The target, a DUF6818 domain-containing protein from Phytophthora: MVQRGRRAGYHNYSVNEQMLLCTVAAEVKPLGRNMWEEVALEYNSRRGRSWLERDYDSLRRKFRNLYGKTKPTGNNDGFPPKLRPIALAHEVQYAIEMKGGAHVA

The starting binder, a 114-residue nanobody: QVQLVETGGGLVQPGGSLRLSCTASGFTLRFYETTWYRQAPGKQRELVAVIRPITGRTNYTDSVRGRFTISRDNTKNMVYLQMNSLKPEDTAVYYCNVDNSSSWGQGTQVTVSS

Structure prediction before any mutation:
């Protein structure tokens, strides 16, 4: 029995949790710790009833883990569900960096 | 270079409809918050409608709620503002903007007149 989502070599985040995290990260576009606290507030307000509440540091580290993986190539329509959060995280991280660079540039 | 191009404005009678389009060059609108603003001569620019990234959650200023609809077509990389039941008070130059940037396009003129 996989209790609390800790078995089978996967991280504690389900695909749906990862998708919500990427969506909230795209909305907030966090550039620092205070903005990751905003991500945490929004994520937890929209999480599924059975999902664990996550603090900002867990969310930030999971997001970094997602965009640190090899970017899937090809058509978004063909991605297996497990790869969709990874692909999304790469696009969202690019948008976050553009926000920071647009401000400086 | 960020460029936003607004199109679809025109002259229309009260009660008429128009659809405005916002096209971005060099980036994908799906990952940014897009906001329609409008500005009449001599007045401050005001928010009209917003669509959030990814899921496309929307919000509207009270004076247009129920009459205007913001939407995004991710395939065409375009955001639209469908404006129905137009009133003379809707006369303005309409602008789209992403993530509250300081970069503005030329806008598109909407004139509602008898």
């Amino acid at each position: 029995m996989v209790q609390r989502g800790r078995r089978a070599g996967y991280h504690n985040y389900s695909v749906n949790e990862q998708m919500l995290l990427c969506t909230v990260a795209a909305e907030v576009k966090p550039l620092g710790r205070n903005m990751w606290e905003e991500v945490a507030l929004e994520y937890n307000s929209r999480r599924g009833r059975s999902w664990l509440e996550r603090d900002y540091d867990s969310l930030r580290r999971k997001f970094r883990n997602l965009y640190g993986k090899t970017k899937p190539t090809g058509n978004n329509d063909g991605f297996p569900p497990k790869l969709r959060p990874i692909a999304l995280a790469h696009e969202v991280q690019y948008a976050i960096e553009m926000k920071g660079g647009a401000h400086v540039a | 270079q960020v460029q936003l191009v607004e199109t679809g404005g025109g002259l229309v009678q009260p009660g008429g409809s128009l659809r405005l389009s916002c096209t971005a060059s060099g980036f994908t609108l799906r990952f940014y918050e897009t906001t329609w603003y409008r500005q009449a001569p001599g007045k401050q620019r005001e928010l009209v409608a917003v669509i959030r990234p990814i899921t496309g959650r929307t919000n509207y200023t009270d004076s247009v709620r129920g009459r205007f609809t913001i939407s995004r077509d991710n395939t065409k990389n375009m955001v639209y503002l469908q404006m129905n039941s137009l009133k003379p008070e809707d006369t303005a130059v309409y602008y789209c903007n992403v993530d509250n940037s300081s970069s503005w396009g030329q806008g598109t003129q909407v004139t509602v007149s008898s």

The site was mostly helical, with a loop contributing target K29. In CDR1 of the starting binder, F31 packed against target L88 and E91 and made a backbone hydrogen bond to K29, while Y32 lay against K29 and A95. In CDR2, P53 and I54 covered target T23, A26 and E27, and R52 formed a salt bridge with E27. From CDR3, D99 reached K29.

Residues are numbered sequentially along each chain, without an antibody numbering scheme. Each candidate was made from the template, meaning the best design up to that point, and compared with it. All structures and binding changes were computed, and none was confirmed by measurement.

## Candidate 1: D99S

With D99S, the nanobody was predicted to bind far worse. The aspartate had packed against target K29 and formed a salt bridge with it. Serine is shorter and uncharged, so it probably left that lysine without a partner. No reliable pose emerged, and the starting design remained the template.

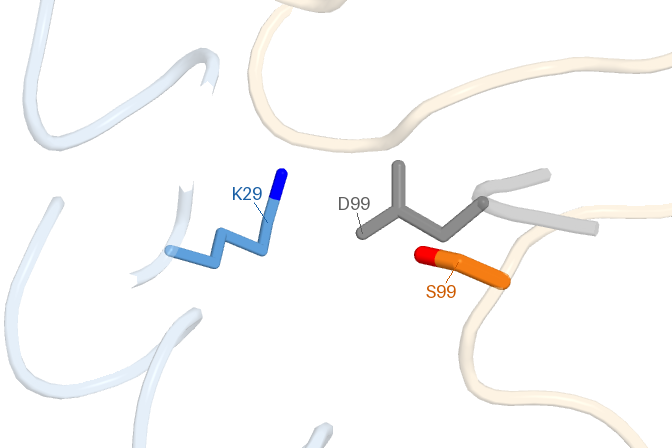
D99S beside target K29, with the old side chain in gray, the new one in orange and target residues in blue. Throughout, dashed lines are the polar contacts of just the one model drawn; the text goes by what most predictions agree on, which may be fewer bonds.

## Candidate 2: T55F

I'd call T55F a heavy loss for predicted binding. This CDR2 threonine had only grazed target T23, E27 and R46. A phenyl ring may have been too bulky or too greasy for that polar rim, though the variant gave no dependable pose to check.

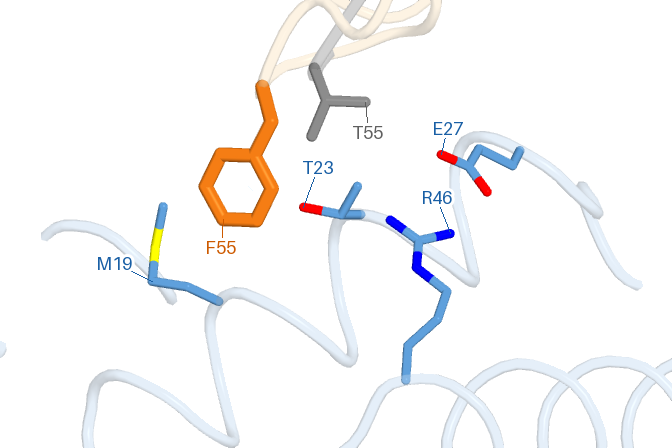
T55F with target M19, T23, E27 and R46.

## Candidate 3: I54S/R57D

The computed verdict on I54S/R57D was greatly reduced binding, with no convincing placement on the target. Binder R57 had sat near target R46, so an aspartate might have relieved a repulsion. But serine also removed the hydrophobic bulk that I54 had laid against target T23 and A26. I suspect the lost packing, although the edits were not tested separately.

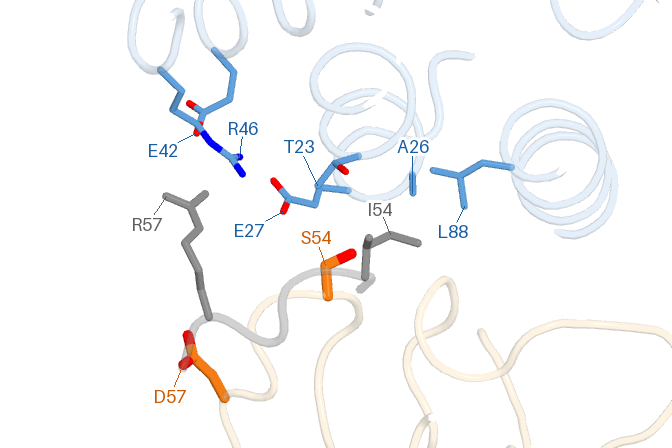
I54S/R57D with target T23, A26, E27, E42, R46 and L88.

## Candidate 4: Y32V

Judged against the template, the Y32V variant had a much looser predicted hold. The tyrosine had stretched between target K29 and A95, a span that valine probably could not cover. The variant could not be placed with confidence and was dropped.

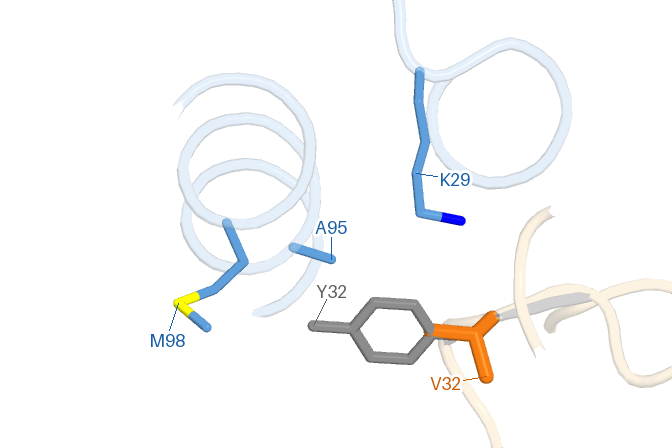
Y32V laid onto the template's pose, with target K29, A95 and M98.

## Candidate 5: F31P/R57K

For F31P/R57K, predicted binding went up. Proline kept the backbone hydrogen bond to target K29 and the packing on E91, and traded L88 for V92 and A95. Binder R30 gained a salt bridge with E91. K57 made no lasting contact, so the close approach of like charges at target R46 was gone. Either edit could have been responsible, and both went into the new template.

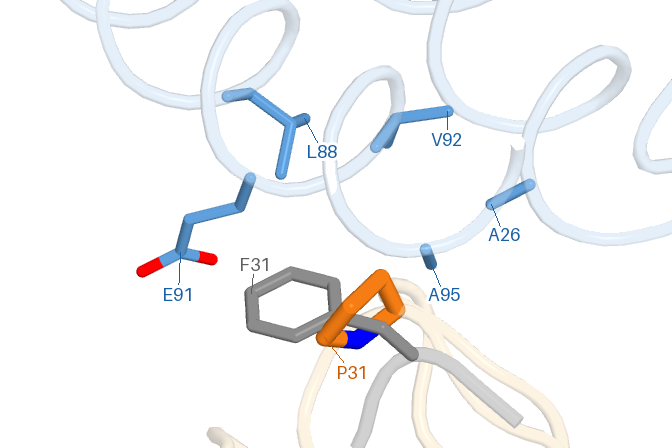
F31P with target A26, L88, E91, V92 and A95.

## Candidate 6: R30K

As for R30K, the binder ended up binding far worse in the prediction, and its pose became uncertain. Lysine kept the positive charge, so charge alone was evidently not enough. Arginine's longer reach and broad guanidinium group may have suited the salt bridge to target E91 better.

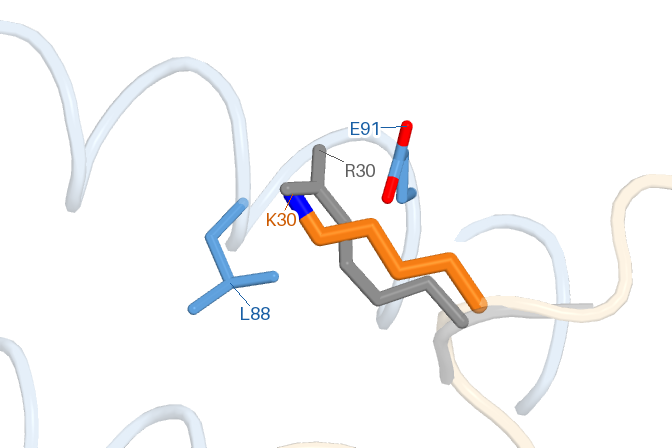
R30K laid onto the template's pose, with target L88 and E91.

## Candidate 7: P53L/D99K

Once P53L/D99K was introduced, the binder was expected to bind much more weakly, and no trustworthy pose was found. P53 had fitted against target A26 and E27, where leucine would add bulk and loosen the loop. D99K replaced the acidic partner of target K29 with another positive charge. Either could have done the damage.

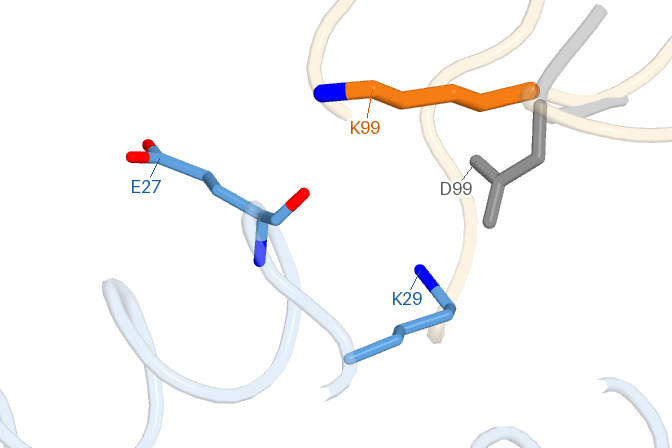
D99K laid onto the template's pose, with target E27 and K29.

## Candidate 8: Y32W

I'd count Y32W as a win for predicted binding. Tryptophan kept the tyrosine's contacts with target K29 and A95 and extended to M98, which binder V2 and F27 now also touched. Together with the valine result, this suggested that the position rewards a broad ring able to cover the lysine's aliphatic stem and the neighbouring nonpolar surface. This candidate became the template.

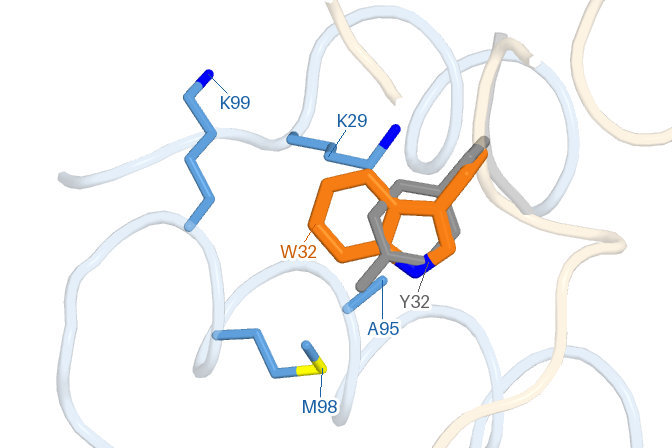
Y32W with target K29, A95, M98 and K99.

## Candidate 9: T28N/W32Y

The verdict on T28N/W32Y was a steep fall in predicted binding. Returning to tyrosine removed the contacts that binder residues 2, 27 and 32 had made with target M98. N28 hardly reached target E91, where threonine had packed, and a new contact between binder R30 and target L88 did not make up the difference. The result agreed with a preference for tryptophan, though T28N may have contributed.

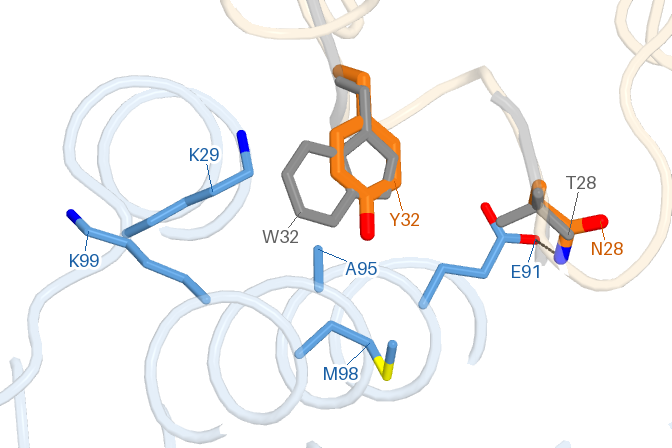
T28N/W32Y with target K29, E91, A95, M98 and K99.

## Candidate 10: K57Y

Compared with the template, K57Y had a modelled grip that was neither appreciably firmer nor looser. Neither lysine nor tyrosine kept up any contact with the target, which probably explains why so large a chemical change mattered so little. The template kept K57.

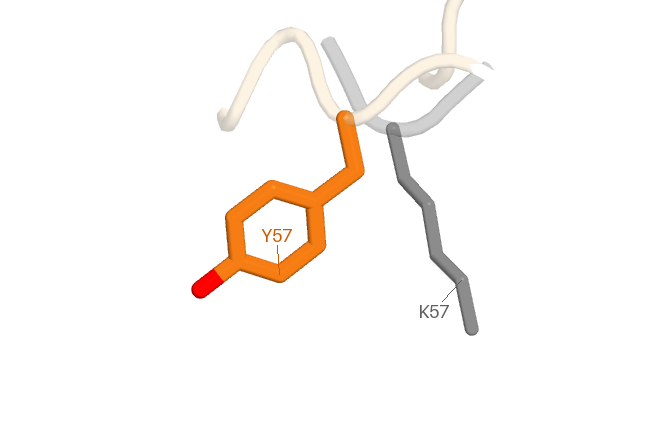
K57Y, with no target residue close enough to be drawn.

## Candidate 11: R52K/I54T

With R52K/I54T, computed binding went down sharply. Lysine did not maintain the salt bridge that R52 had made with target E27. Threonine still touched target T23 and L88 but lost the isoleucine's contact with A26. CDR2 had thus given up both a charge pair and some nonpolar packing, and I could not apportion the cost.

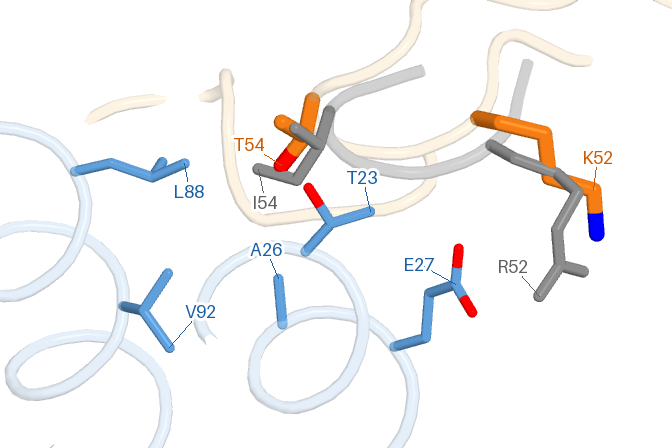
R52K/I54T with target T23, A26, E27, L88 and V92.

## Candidate 12: R52D/D99E

As for R52D/D99E, the nanobody came out a far weaker predicted binder, without a credible pose. R52D put an acid where arginine had paired with target E27, presumably turning attraction into repulsion. D99E kept the charge facing target K29 but lengthened the side chain. Whether glutamate alone would have been tolerated remained open.

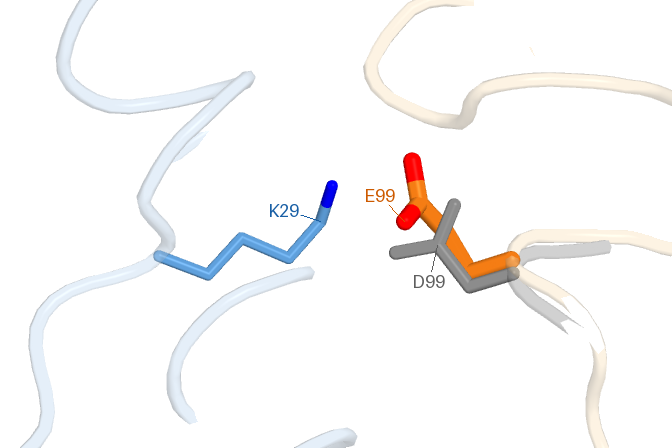
D99E laid onto the template's pose, with target K29.

## Candidate 13: T28N/R30E

When T28N/R30E was made, the model indicated much poorer binding, in a different pose. Binder T28 and R30 had both engaged target E91. Their replacements went to target R84 instead, N28 packing against it and E30 forming a salt bridge. Repulsion between E30 and E91 may have driven the shift, and the template stayed as it was.

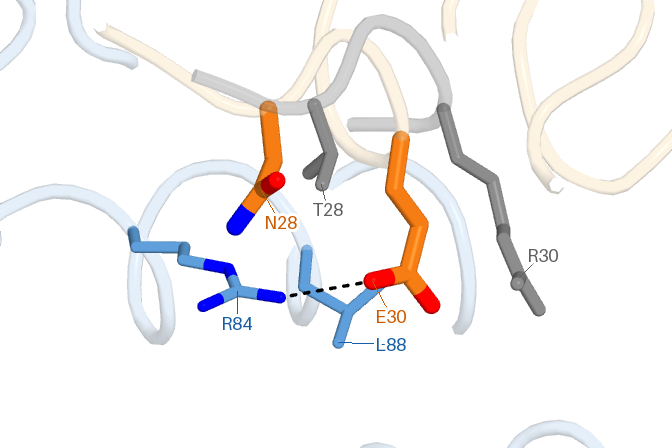
T28N/R30E with target R84 and L88, the old binder laid onto the new pose.

## Candidate 14: P31F/E33N

I'd call P31F/E33N a gain in predicted binding. The restored phenylalanine packed on target L88 and E91, giving up V92 and A95 but keeping the backbone hydrogen bond to K29. Binder E33 had made no persistent contact, whereas N33 hydrogen-bonded to the backbone of target E27. A neutral amide plausibly suited that acidic neighbourhood better.

Binder D99 regained its packing on target K29 and added a salt bridge with target K99. The gain came despite the loss of binder V2's contact with M98 and of the T28 and R30 contacts with E91. Neither edit was tested alone on this template, and both were carried forward.

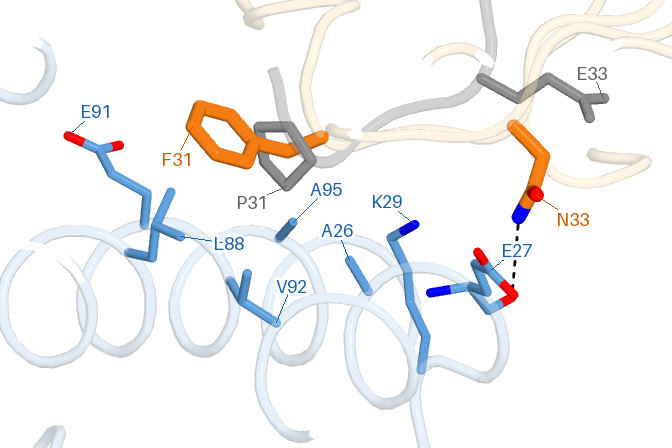
P31F/E33N with target A26, E27, K29, L88, E91, V92 and A95.

## Candidate 15: R52Y/P53H

The modelled verdict on R52Y/P53H was severely reduced binding. By now R52 only brushed target E27, but P53 still packed against A26 and E27. Two aromatic rings may have crowded that surface, or losing the proline may have reshaped CDR2. No pose was firm enough to distinguish these possibilities.

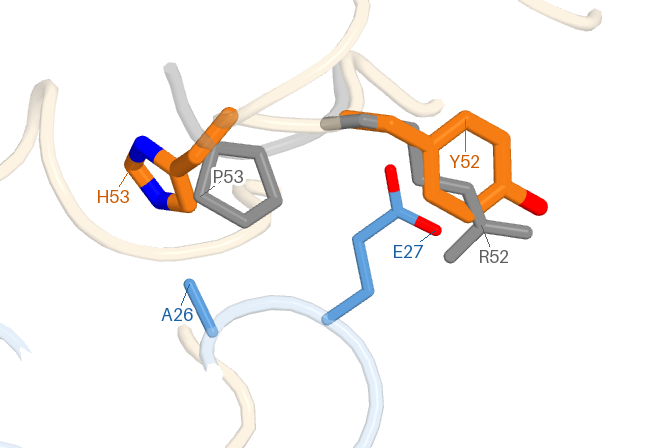
R52Y/P53H laid onto the template's pose, with target A26 and E27.

## Candidate 16: F27Y

Set against the template, F27Y was predicted to hold the target about equally well. Both rings packed on target M98, and the added hydroxyl found no new partner. The template kept F27.

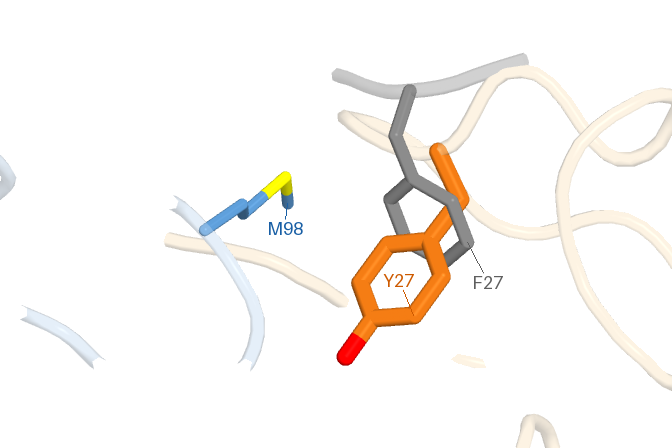
F27Y with target M98.

## The resulting design

The best design overall was candidate 14: QVQLVETGGGLVQPGGSLRLSCTASGFTLRFWNTTWYRQAPGKQRELVAVIRPITGKTNYTDSVRGRFTISRDNTKNMVYLQMNSLKPEDTAVYYCNVDNSSSWGQGTQVTVSS

It differed from the start by Y32W/E33N/R57K, position 31 having returned to phenylalanine. It was predicted to bind far better than the starting nanobody, with a confidently modelled interface. In that model, W32 also touched target K99, R30 paired with target D77, and I54 packed on A26 and L88.

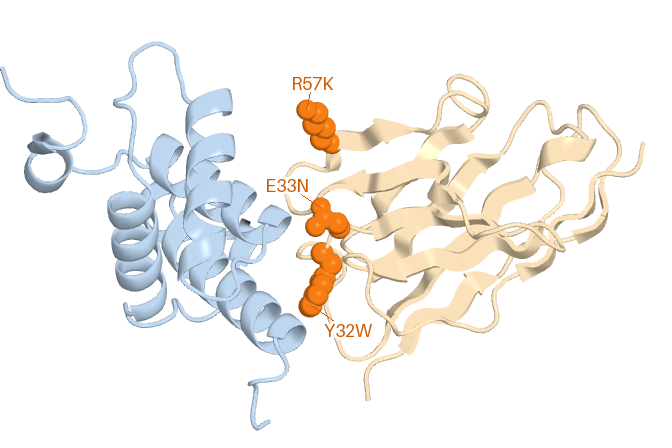
The final complex, with the target in pale blue, the binder in pale orange and the side chains that differ from the start as orange spheres.

## What this target wants

The predictions favored an interface centred on CDR1 and target K29. Binder position 32 did best with tryptophan, spanning target K29, A95, M98 and K99. Position 31 supplied a backbone hydrogen bond to K29 with either phenylalanine or proline, and position 27 accepted either phenylalanine or tyrosine against M98. Neutral N33, bonded to the backbone of target E27, belonged to the best combination.

Among the charges, the predictions favored aspartate at binder 99, facing target K29 and K99, and arginine at 30, near E91 or D77. In CDR2 they favored keeping R52 and the compact nonpolar pair P53 and I54 over target A26, although those three were only ever changed in double edits. Position 57 lay off the interface as lysine or tyrosine and accepted either.

The computed results argued against shrinking residue 32, putting a bulky ring at 55, removing the acid at 99 or treating lysine as a stand-in for R30. Every candidate that made residue 54 smaller and polar, or reversed the charge of a salt-bridging residue, also fared much worse in the predictions.